The site on this DUF1905 domain-containing protein from Micrococcales posed a problem of mixed chemistry. Its strands and loops offered leucine, valine and tyrosine side chains for hydrophobic packing, but among them lay serines and polar backbone, and around them several arginines and a glutamate. A binder had to cover this surface without paying too much for the water it displaced.

Target sequence: MVTYVNPGPIEYEGVLERSDVVNASAYIPFPFDVKELFGVTGRVPVIARFDDVEYRGSLVSYGGPHRMLMLKEIREQLGKHPGDSVRVRIELDTAQRTVELAADVAQAFTTGGVTDTFRGFSYSAQREYNGWIEEAKRPQTRLSRIDKAVALLSEGKRLR

Starting binder, an 88-residue minibinder: NKFSKKEVDEVISSLSEEAEDEDIDVEELLNKISKEVKKYFKTNPELSKVLAQALHKLMEENMRNGNITYKKLKKFIKKLIKELKKLK

Modelled complex:
């Protein structure tokens, strides 16, 4: 488990740069001391805002200063290219990852007495159950998968 | 290079153990790969570059979807191991 210092929101103007490591990619440099601000030298999970667009990302190092990936879709949305200036706001992403269940699934798990068992699994295991249920295209298949999930959870088993 | 091959084997071994962990989490995998990229940046640039490309791809998928299943993470790890074996 990695423990981060939370410095609060950080705002600056960054310049979009073409990646020298990954082809056809662009990054925004982070010009501050990550160890001083966040207490770590590695990846920092962040909520980033570029101009008016917000998303969850990472501060990462490819051997040099930390930087943030700017997805092609986001660059196109902003009308930005390498060399352009971008207003940046960053916050440490402190949210515990939880799997949001649809109301019918949550009710079935409550009725089956398996909610605590489900929440006791790792995030990845919870996501696998939920993803499997939500992949069902037909209502009958969805209901069958919910019933099977309750049965497996009653046995303390994860989805295979 | 003998040292390069040994370091590749160590990374493959570590990732193989991660693929057997049914509780693997995308945040933990992102952190692990990022650490390995930084560790080898100076001493094994070819290894670091393959890991950096994998890190980039995983970050893109996580940012686009945010719902990466255990099965997809295991598959991603196995594909990364195949790419790493090309360095040997």
């Amino acid at each position: 488990m990695v423990t981060y210092v939370n410095p609060g929101p950080i705002e600056y103007e960054g310049v979009l740069e073409r990646s020298d490591v990954v082809n056809a990619s662009a990054y925004i440099p982070f010009p501050f001391d990550v160890k001083e601000l966040f207490g770590v030298t590695g990846r920092v999970p962040v909520i980033a805002r570029f101009d008016d667009v917000e998303y969850r990302g990472s501060l990462v190092s490819y051997g040099g200063p930390h930087r943030m990936l700017m997805l092609k879709e986001i660059r196109e949305q902003l009308g930005k290219h390498p060399g352009d200036s971008v207003r940046v706001r960053i916050e440490l992403d402190t949210a515990q990852r939880t799997v949001e269940l649809a109301a019918d699934v949550a009710q079935a798990f409550t009725t089956g007495g398996v909610t605590d068992t489900f929440r006791g699994f790792s995030y990845s295991a919870q996501r696998e159950y939920n993803g499997w249920i939500e992949e069902a295209k037909r209502p009958q298949t969805r209901l069958s998968r919910i019933d099977k999930a309750v049965a497996l959870l009653s046995e303390g088993k994860r989805l295979r | 290079n003998k040292f390069s091959k040994k370091e590749v084997d160590e990374v493959i071994s570590s990732l193989s153990e991660e693929a057997e962990d049914e509780d693997i989490d995308v945040e933990e995998l992102l952190n692990k790969i990022s650490k390995e990229v930084k560790k080898y940046f100076k001493t094994n640039p070819e290894l670091s570059k393959v890991l950096a490309q994998a890190l980039h791809k995983l970050m893109e998928e996580n940012m686009r979807n945010g719902n990466i299943t255990y099965k997809k993470l295991k598959k991603f790890i196995k594909k990364l191991i195949k790419e790493l074996k090309k360095l040997k």

All structures and outcomes here were computed predictions, and none was measured in an experiment.

The starting binder engaged mainly through its second and third helices. Helix 2 ran from the target's Arg43 to its Tyr62 loop, while helix 3 lay across the target's Val60, Leu69 and Leu71 and reached its Glu73. Each trial mutated the current lead, the best binder up to that point.

Trial 1, V26M + K49V + R64K, was predicted to bind far more weakly than the starting design. The variant could not be placed reliably on the target. Of the binder residues replaced, only Arg64 in helix 3 had been well engaged, resting on the target's Leu71 and forming a salt bridge with its Glu73. Lysine keeps the charge but lacks arginine's broad guanidinium group, a plausible cost that could not be separated from the other mutations.

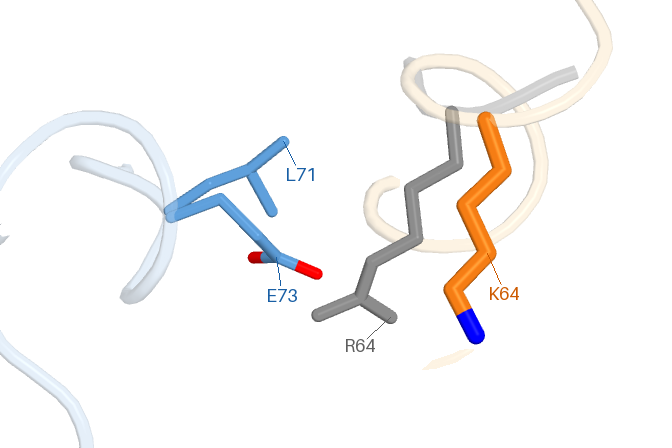
R64K laid onto the earlier pose beside target Leu71 and Glu73, with the old side chain gray, the new one orange and target residues blue. In every panel, a dashed line is a polar contact in that particular model; the description keeps to bonds found in a majority of the models.

Trial 2, K38Q, came out ahead in the prediction and became the current lead. Like the lysine, the glutamine in helix 2 hydrogen-bonded to the backbone of target Thr41, and it also packed against target Ser61. Elsewhere, binder His56 gained contact with target Tyr27, and binder Thr69 and Tyr70 with target Glu128. A neutral amide may have been easier to settle against these loops than a charged amine.

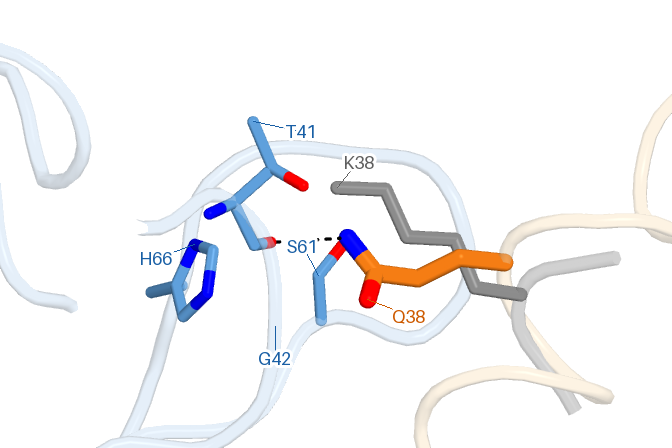
K38Q with target Thr41, Gly42, Ser61 and His66.

In trial 3, Q38F + L55V + R64F fell far behind in the prediction. No dependable binding pose emerged. Phenylalanine could reproduce neither the hydrogen bond from binder Gln38 nor the salt bridge from binder Arg64, and valine shortened a helix 3 side chain that had reached target Val60 and Tyr62. Any of these losses could have mattered.

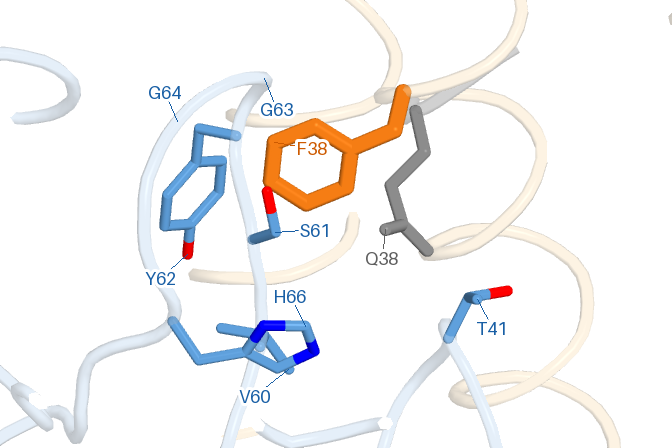
Q38F laid onto the earlier pose near target Thr41, Ser61 and Tyr62.

Trial 4, Q53F + L55I + E60M, also gave much weaker predicted binding. Its position on the target was uncertain. Binder Gln53 had only grazed target Val21, whereas Leu55 had lain against target Val60 and Tyr62, and Glu60 against target Leu71. Extra hydrophobicity on helix 3 was evidently not enough, and isoleucine's branching near the backbone may have fitted poorly.

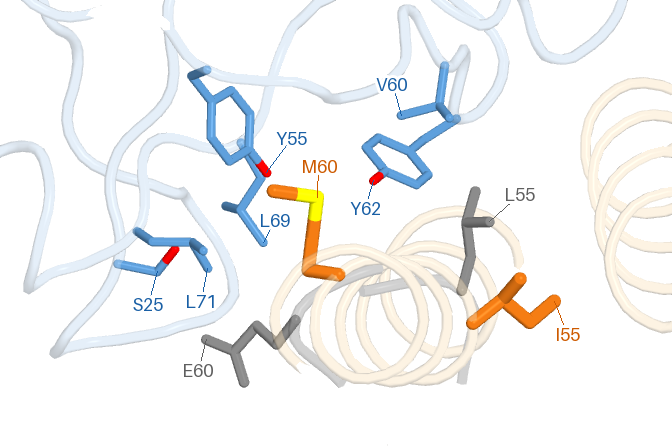
E60M and L55I with target Val60, Tyr62, Leu69 and Leu71.

With N31A + A52L + T69V, trial 5 came out far behind the current lead in the prediction. It yielded no trustworthy complex. Alanine removed the amide through which binder Asn31 had bonded to target Arg43, and leucine may have crowded the spot where binder Ala52 met target Tyr62. The effect of changing the binder's loop residue Thr69, previously against target Glu128, was unresolved.

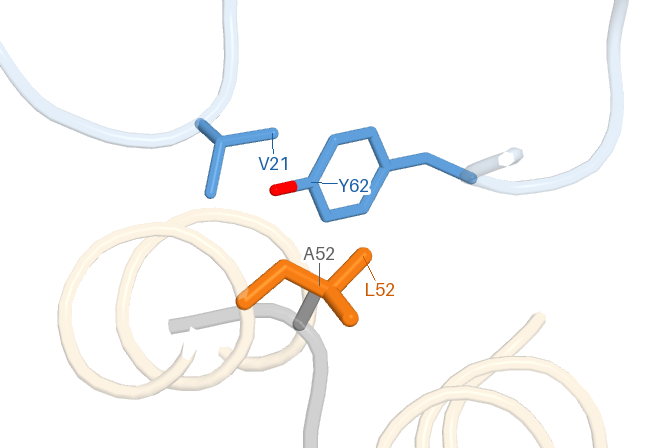
A52L laid onto the earlier pose beside target Val21 and Tyr62.

Trial 6, E27H + M59E + M63Q, was predicted to bind more tightly, and all three mutations were carried forward. In helix 3, Met59 had packed against target Val60; glutamate instead hydrogen-bonded to both the backbone and side chain of target Ser58 and lay against target Leu69. Binder Gln63 kept methionine's packing against target Tyr55 and Leu71, adding contact with the target's Gly57 and a hydrogen bond to its Leu69 backbone. In helix 2, His27 exchanged salt bridges with target Arg43 and Arg97 for hydrogen bonds and packing.

Binder Leu55 lost target Val60, and binder His56 lost target Tyr27. Satisfying polar groups along the target's strands may have outweighed those losses, although no mutation was tested alone.

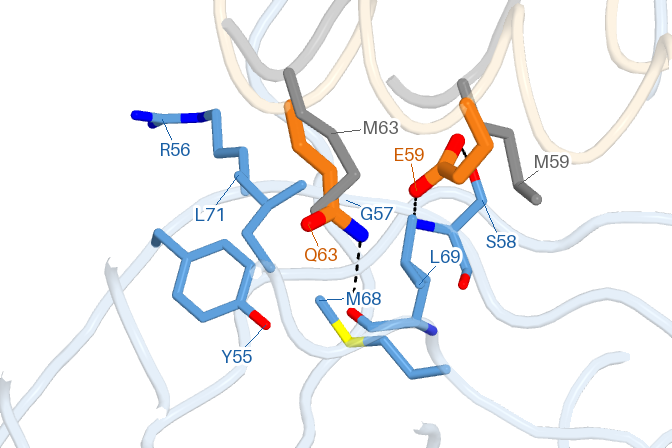
M63Q and M59E with target Tyr55, Gly57, Ser58, Leu69 and Leu71.

Predicted binding was much weaker for trial 7, F41L + R64E + I68Q. Binder Leu41 kept target Gly63 but not Tyr62, and binder Gln68 lost the loop's backbone hydrogen bond to target Arg127. Binder Glu64 still touched target Leu71, but the salt bridge to target Glu73 was gone. Placing like charges together was a likely penalty, perhaps compounded by binder Glu59 losing its bond to the target's Ser58 backbone.

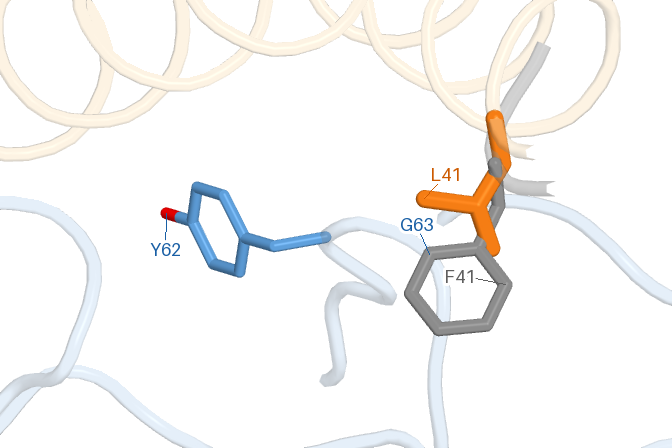
F41L with target Tyr62 and Gly63.

Trial 8, L55D + E59S + R64S, trailed the current lead by a wide margin in the prediction. No convincing pose was found. Aspartate put a charge where binder Leu55 had met the ring of target Tyr62, and the serines were probably too short to preserve the bonds to target Ser58 and Glu73.

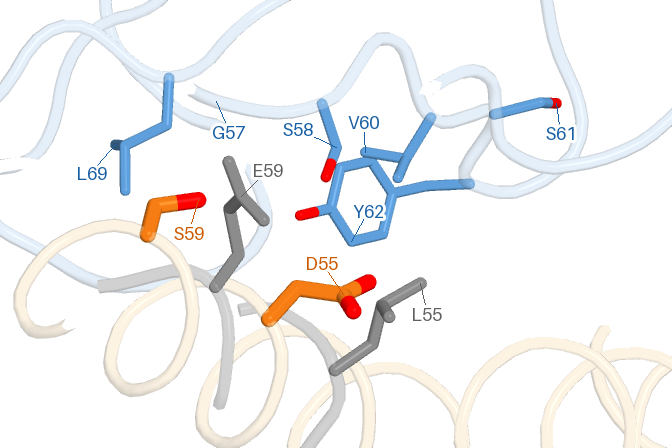
E59S and L55D laid onto the earlier pose near target Ser58, Val60, Tyr62 and Leu69.

Trial 9, E22I + Q63N + I68V, was predicted to bind far more weakly. Binder Asn63, a methylene shorter than glutamine, still packed against target Tyr55 and Leu71 but bonded to the backbone of target Arg56 instead of Leu69. In the binder's loops, position 22 lost its links to target Ser124 and Arg158, and position 68 its link to target Arg127. Either the shorter reach or the loosened loops could have been responsible.

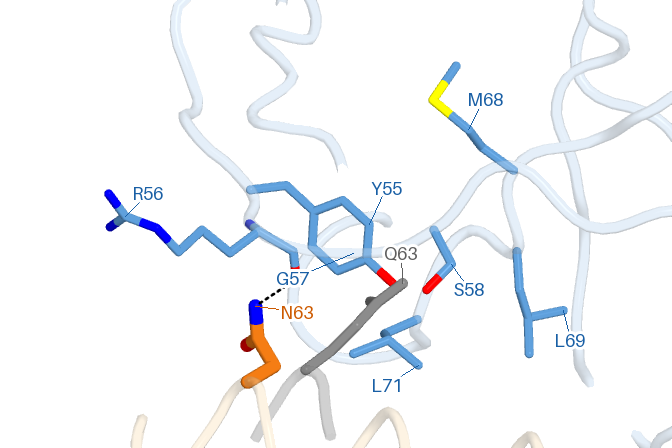
Q63N with target Tyr55, Arg56, Leu69 and Leu71.

K88L, in trial 10, left predicted binding essentially unchanged and was not kept. The binder's terminal residue made no lasting contact with the target as either lysine or leucine. Binder Phe41 slipped off target Tyr62 at no apparent cost.

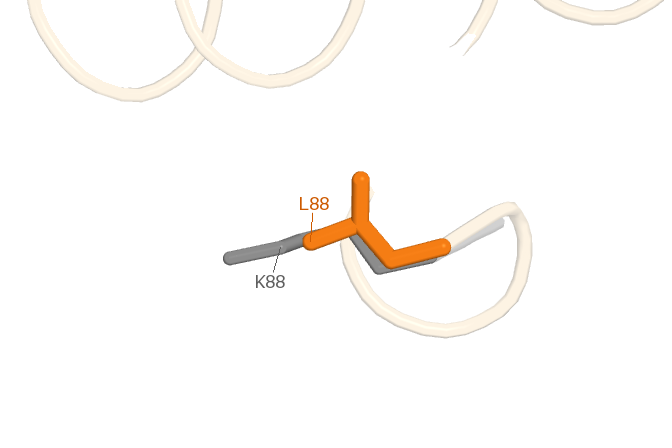
K88L, with no target residue near enough to be drawn.

Trial 11, L30E + N31Q + T69Y, came out behind in the prediction. Binder Glu30 kept leucine's packing against target Arg43 and added a salt bridge to it, plus a hydrogen bond to target Ser58. Binder Gln31 bonded to that arginine's backbone, and binder Tyr69 reached target Gly131 and Glu134. These gains did not explain the result; possibly they failed to repay the cost of stripping water from the new carboxylate.

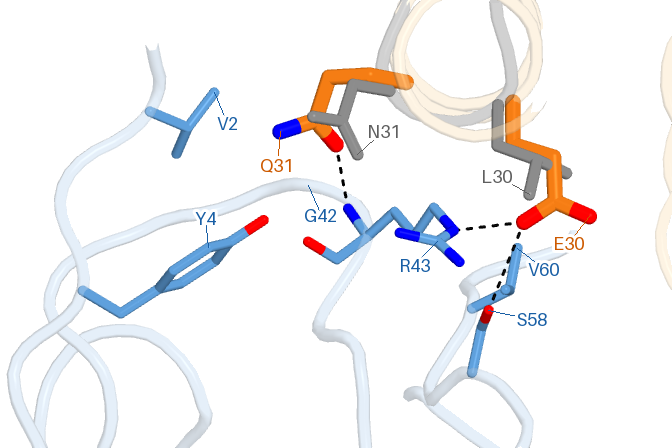
N31Q and L30E with target Gly42, Arg43, Ser58 and Val60.

The prediction put trial 12, S4E + F41Y + E59Q, far behind the current lead. Binder position 4 stayed off the interface, and Tyr41 touched target Gly63 but not Tyr62. Binder Gln59 kept the hydrogen bond to the backbone of target Ser58 but lost the one to its hydroxyl, bonding to target Tyr62 instead. This suggested that a carboxylate, which accepts hydrogen bonds through both oxygens, suited the serine better than an amide.

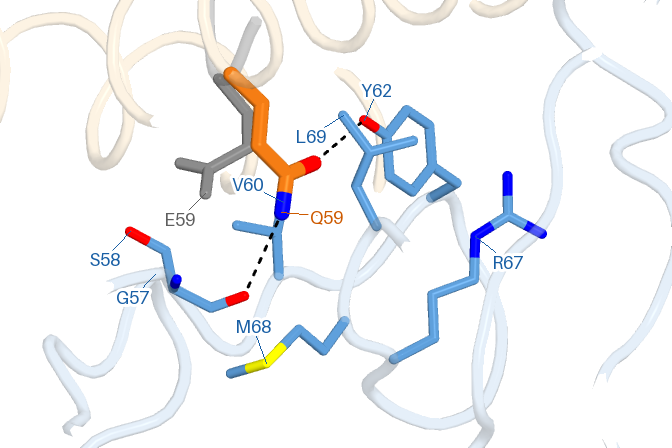
E59Q with target Ser58, Val60, Tyr62 and Leu69.

Trial 13, N31D, was about level in the prediction, so the current lead stood. The hydrogen bond from this helix 2 position to target Arg43 became a salt bridge. Aspartate and asparagine are nearly the same shape, and the charge apparently added little.

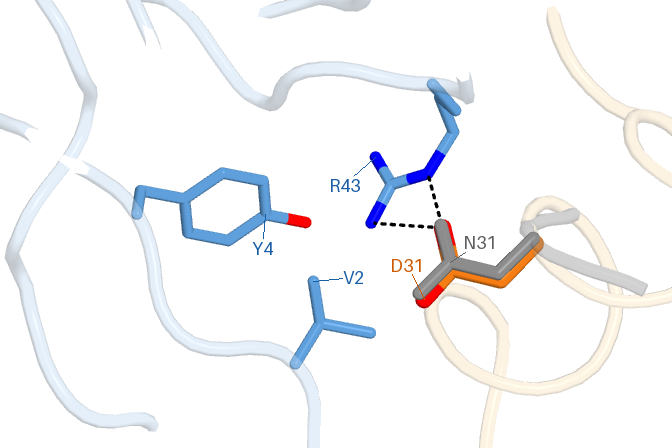
N31D with target Val2, Tyr4 and Arg43.

In trial 14, Q38L + F41Y + Q53V was predicted to bind more tightly and became the current lead. Binder Leu38 gave up the hydrogen bond to target Thr41 but stayed against target Ser61. Binder Tyr41 kept target Gly63 and lost Tyr62, while binder Val53, like the glutamine, only brushed target Val21. No new contact accounted for the gain, though leucine's preference for helices may have helped. Since F41Y was tolerated here, E59Q became the likelier cause of the drop in trial 12.

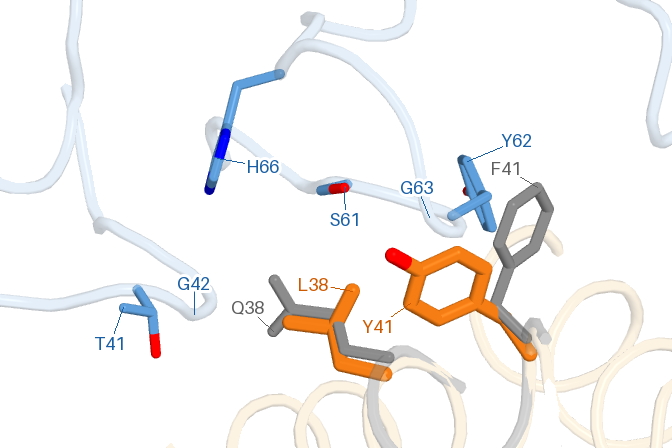
Q38L and F41Y with target Thr41, Ser61, Tyr62 and Gly63.

Trial 15, Y70A, made no appreciable difference to predicted binding and was set aside. The tyrosine in binder helix 4 had only skimmed target Ser124 and Glu128, and alanine was similarly marginal beside target Ser124 and Arg127. The ring seemed dispensable.

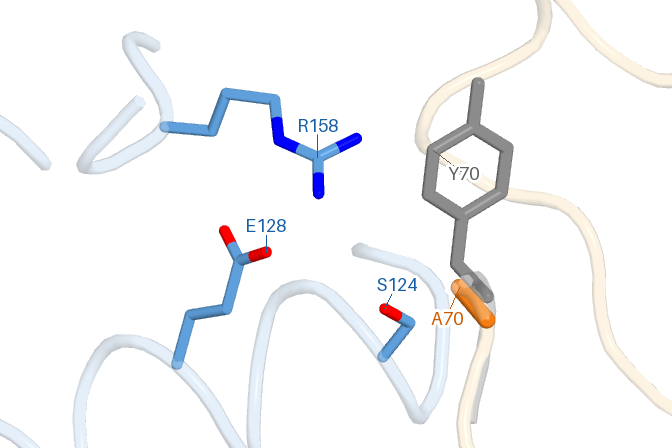
Y70A with target Ser124, Glu128 and Arg158.

For trial 16, E22Y + E59Q + E60P, predicted binding weakened sharply. The binder had no well-defined placement. Its Glu22 had been peripheral by this stage, but Glu59 had bonded to target Ser58 and Glu60 had rested on target Leu69 and Leu71. Proline, which lacks a backbone amide hydrogen, may have distorted helix 3 just where the Glu59 carboxylate was also removed.

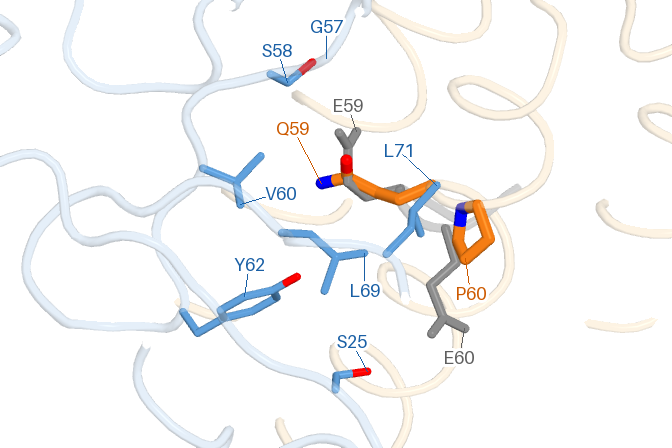
E59Q and E60P with target Ser58, Leu69 and Leu71.

Trial 17, L30F, came out far behind in the prediction. The phenylalanine in helix 2 kept contact with target Arg43 and reached target Val60, but binder His27 no longer packed against that arginine and binder Asn31 lost its hydrogen bond to it. The larger ring probably disturbed the arrangement around Arg43.

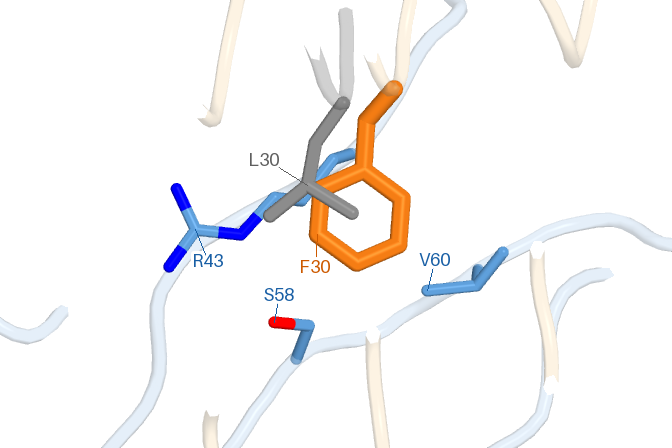
L30F with target Arg43, Ser58 and Val60.

The best design overall came from trial 14. It differed from the start by E27H + K38L + F41Y + Q53V + M59E + M63Q and was predicted to bind far more tightly, with a confidently modelled interface.

Final sequence: NKFSKKEVDEVISSLSEEAEDEDIDVHELLNKISKEVLKYYKTNPELSKVLAVALHKLEEENQRNGNITYKKLKKFIKKLIKELKKLK

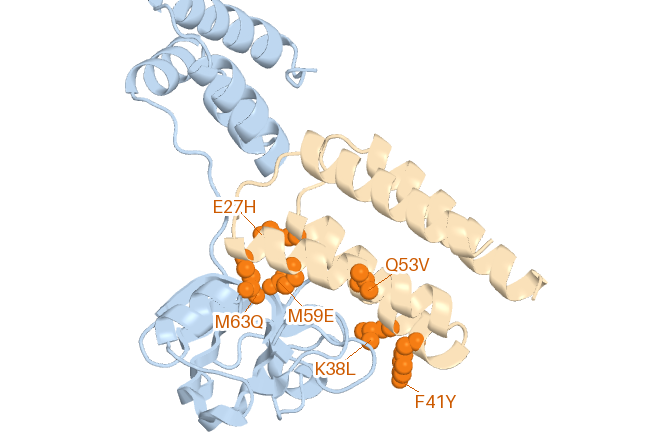
The whole final complex, with the target pale blue, the binder pale orange and side chains that differ from the start as orange spheres.

The predictions favored a binder whose helix 3 combined packing with hydrogen bonds to the target's strands: a carboxylate at position 59 for target Ser58, and a long amide at 63 for the backbone of target Leu69. Around these, the binder kept a small Ala52 against target Tyr62, Leu55 against target Val60 and Tyr62, His56 bonded to target Ser25, Glu60 over target Leu69 and Leu71, and Arg64 paired with target Glu73. Every variant that replaced Leu55 or Arg64 fell far behind, though always with other mutations present.

On helix 2, the predictions favored surrounding target Arg43 with His27, a leucine at 30 and either asparagine or aspartate at 31. Binder position 38 did well with uncharged glutamine or leucine against target Ser61, and 41 accepted phenylalanine or tyrosine against target Gly63. The clearest thing to avoid was aromatic bulk at binder position 30. Combined mutations also argued against acidic residues at 30, 55 or 64, shorter side chains at 59 or 63, glutamine at 59, and proline within helix 3.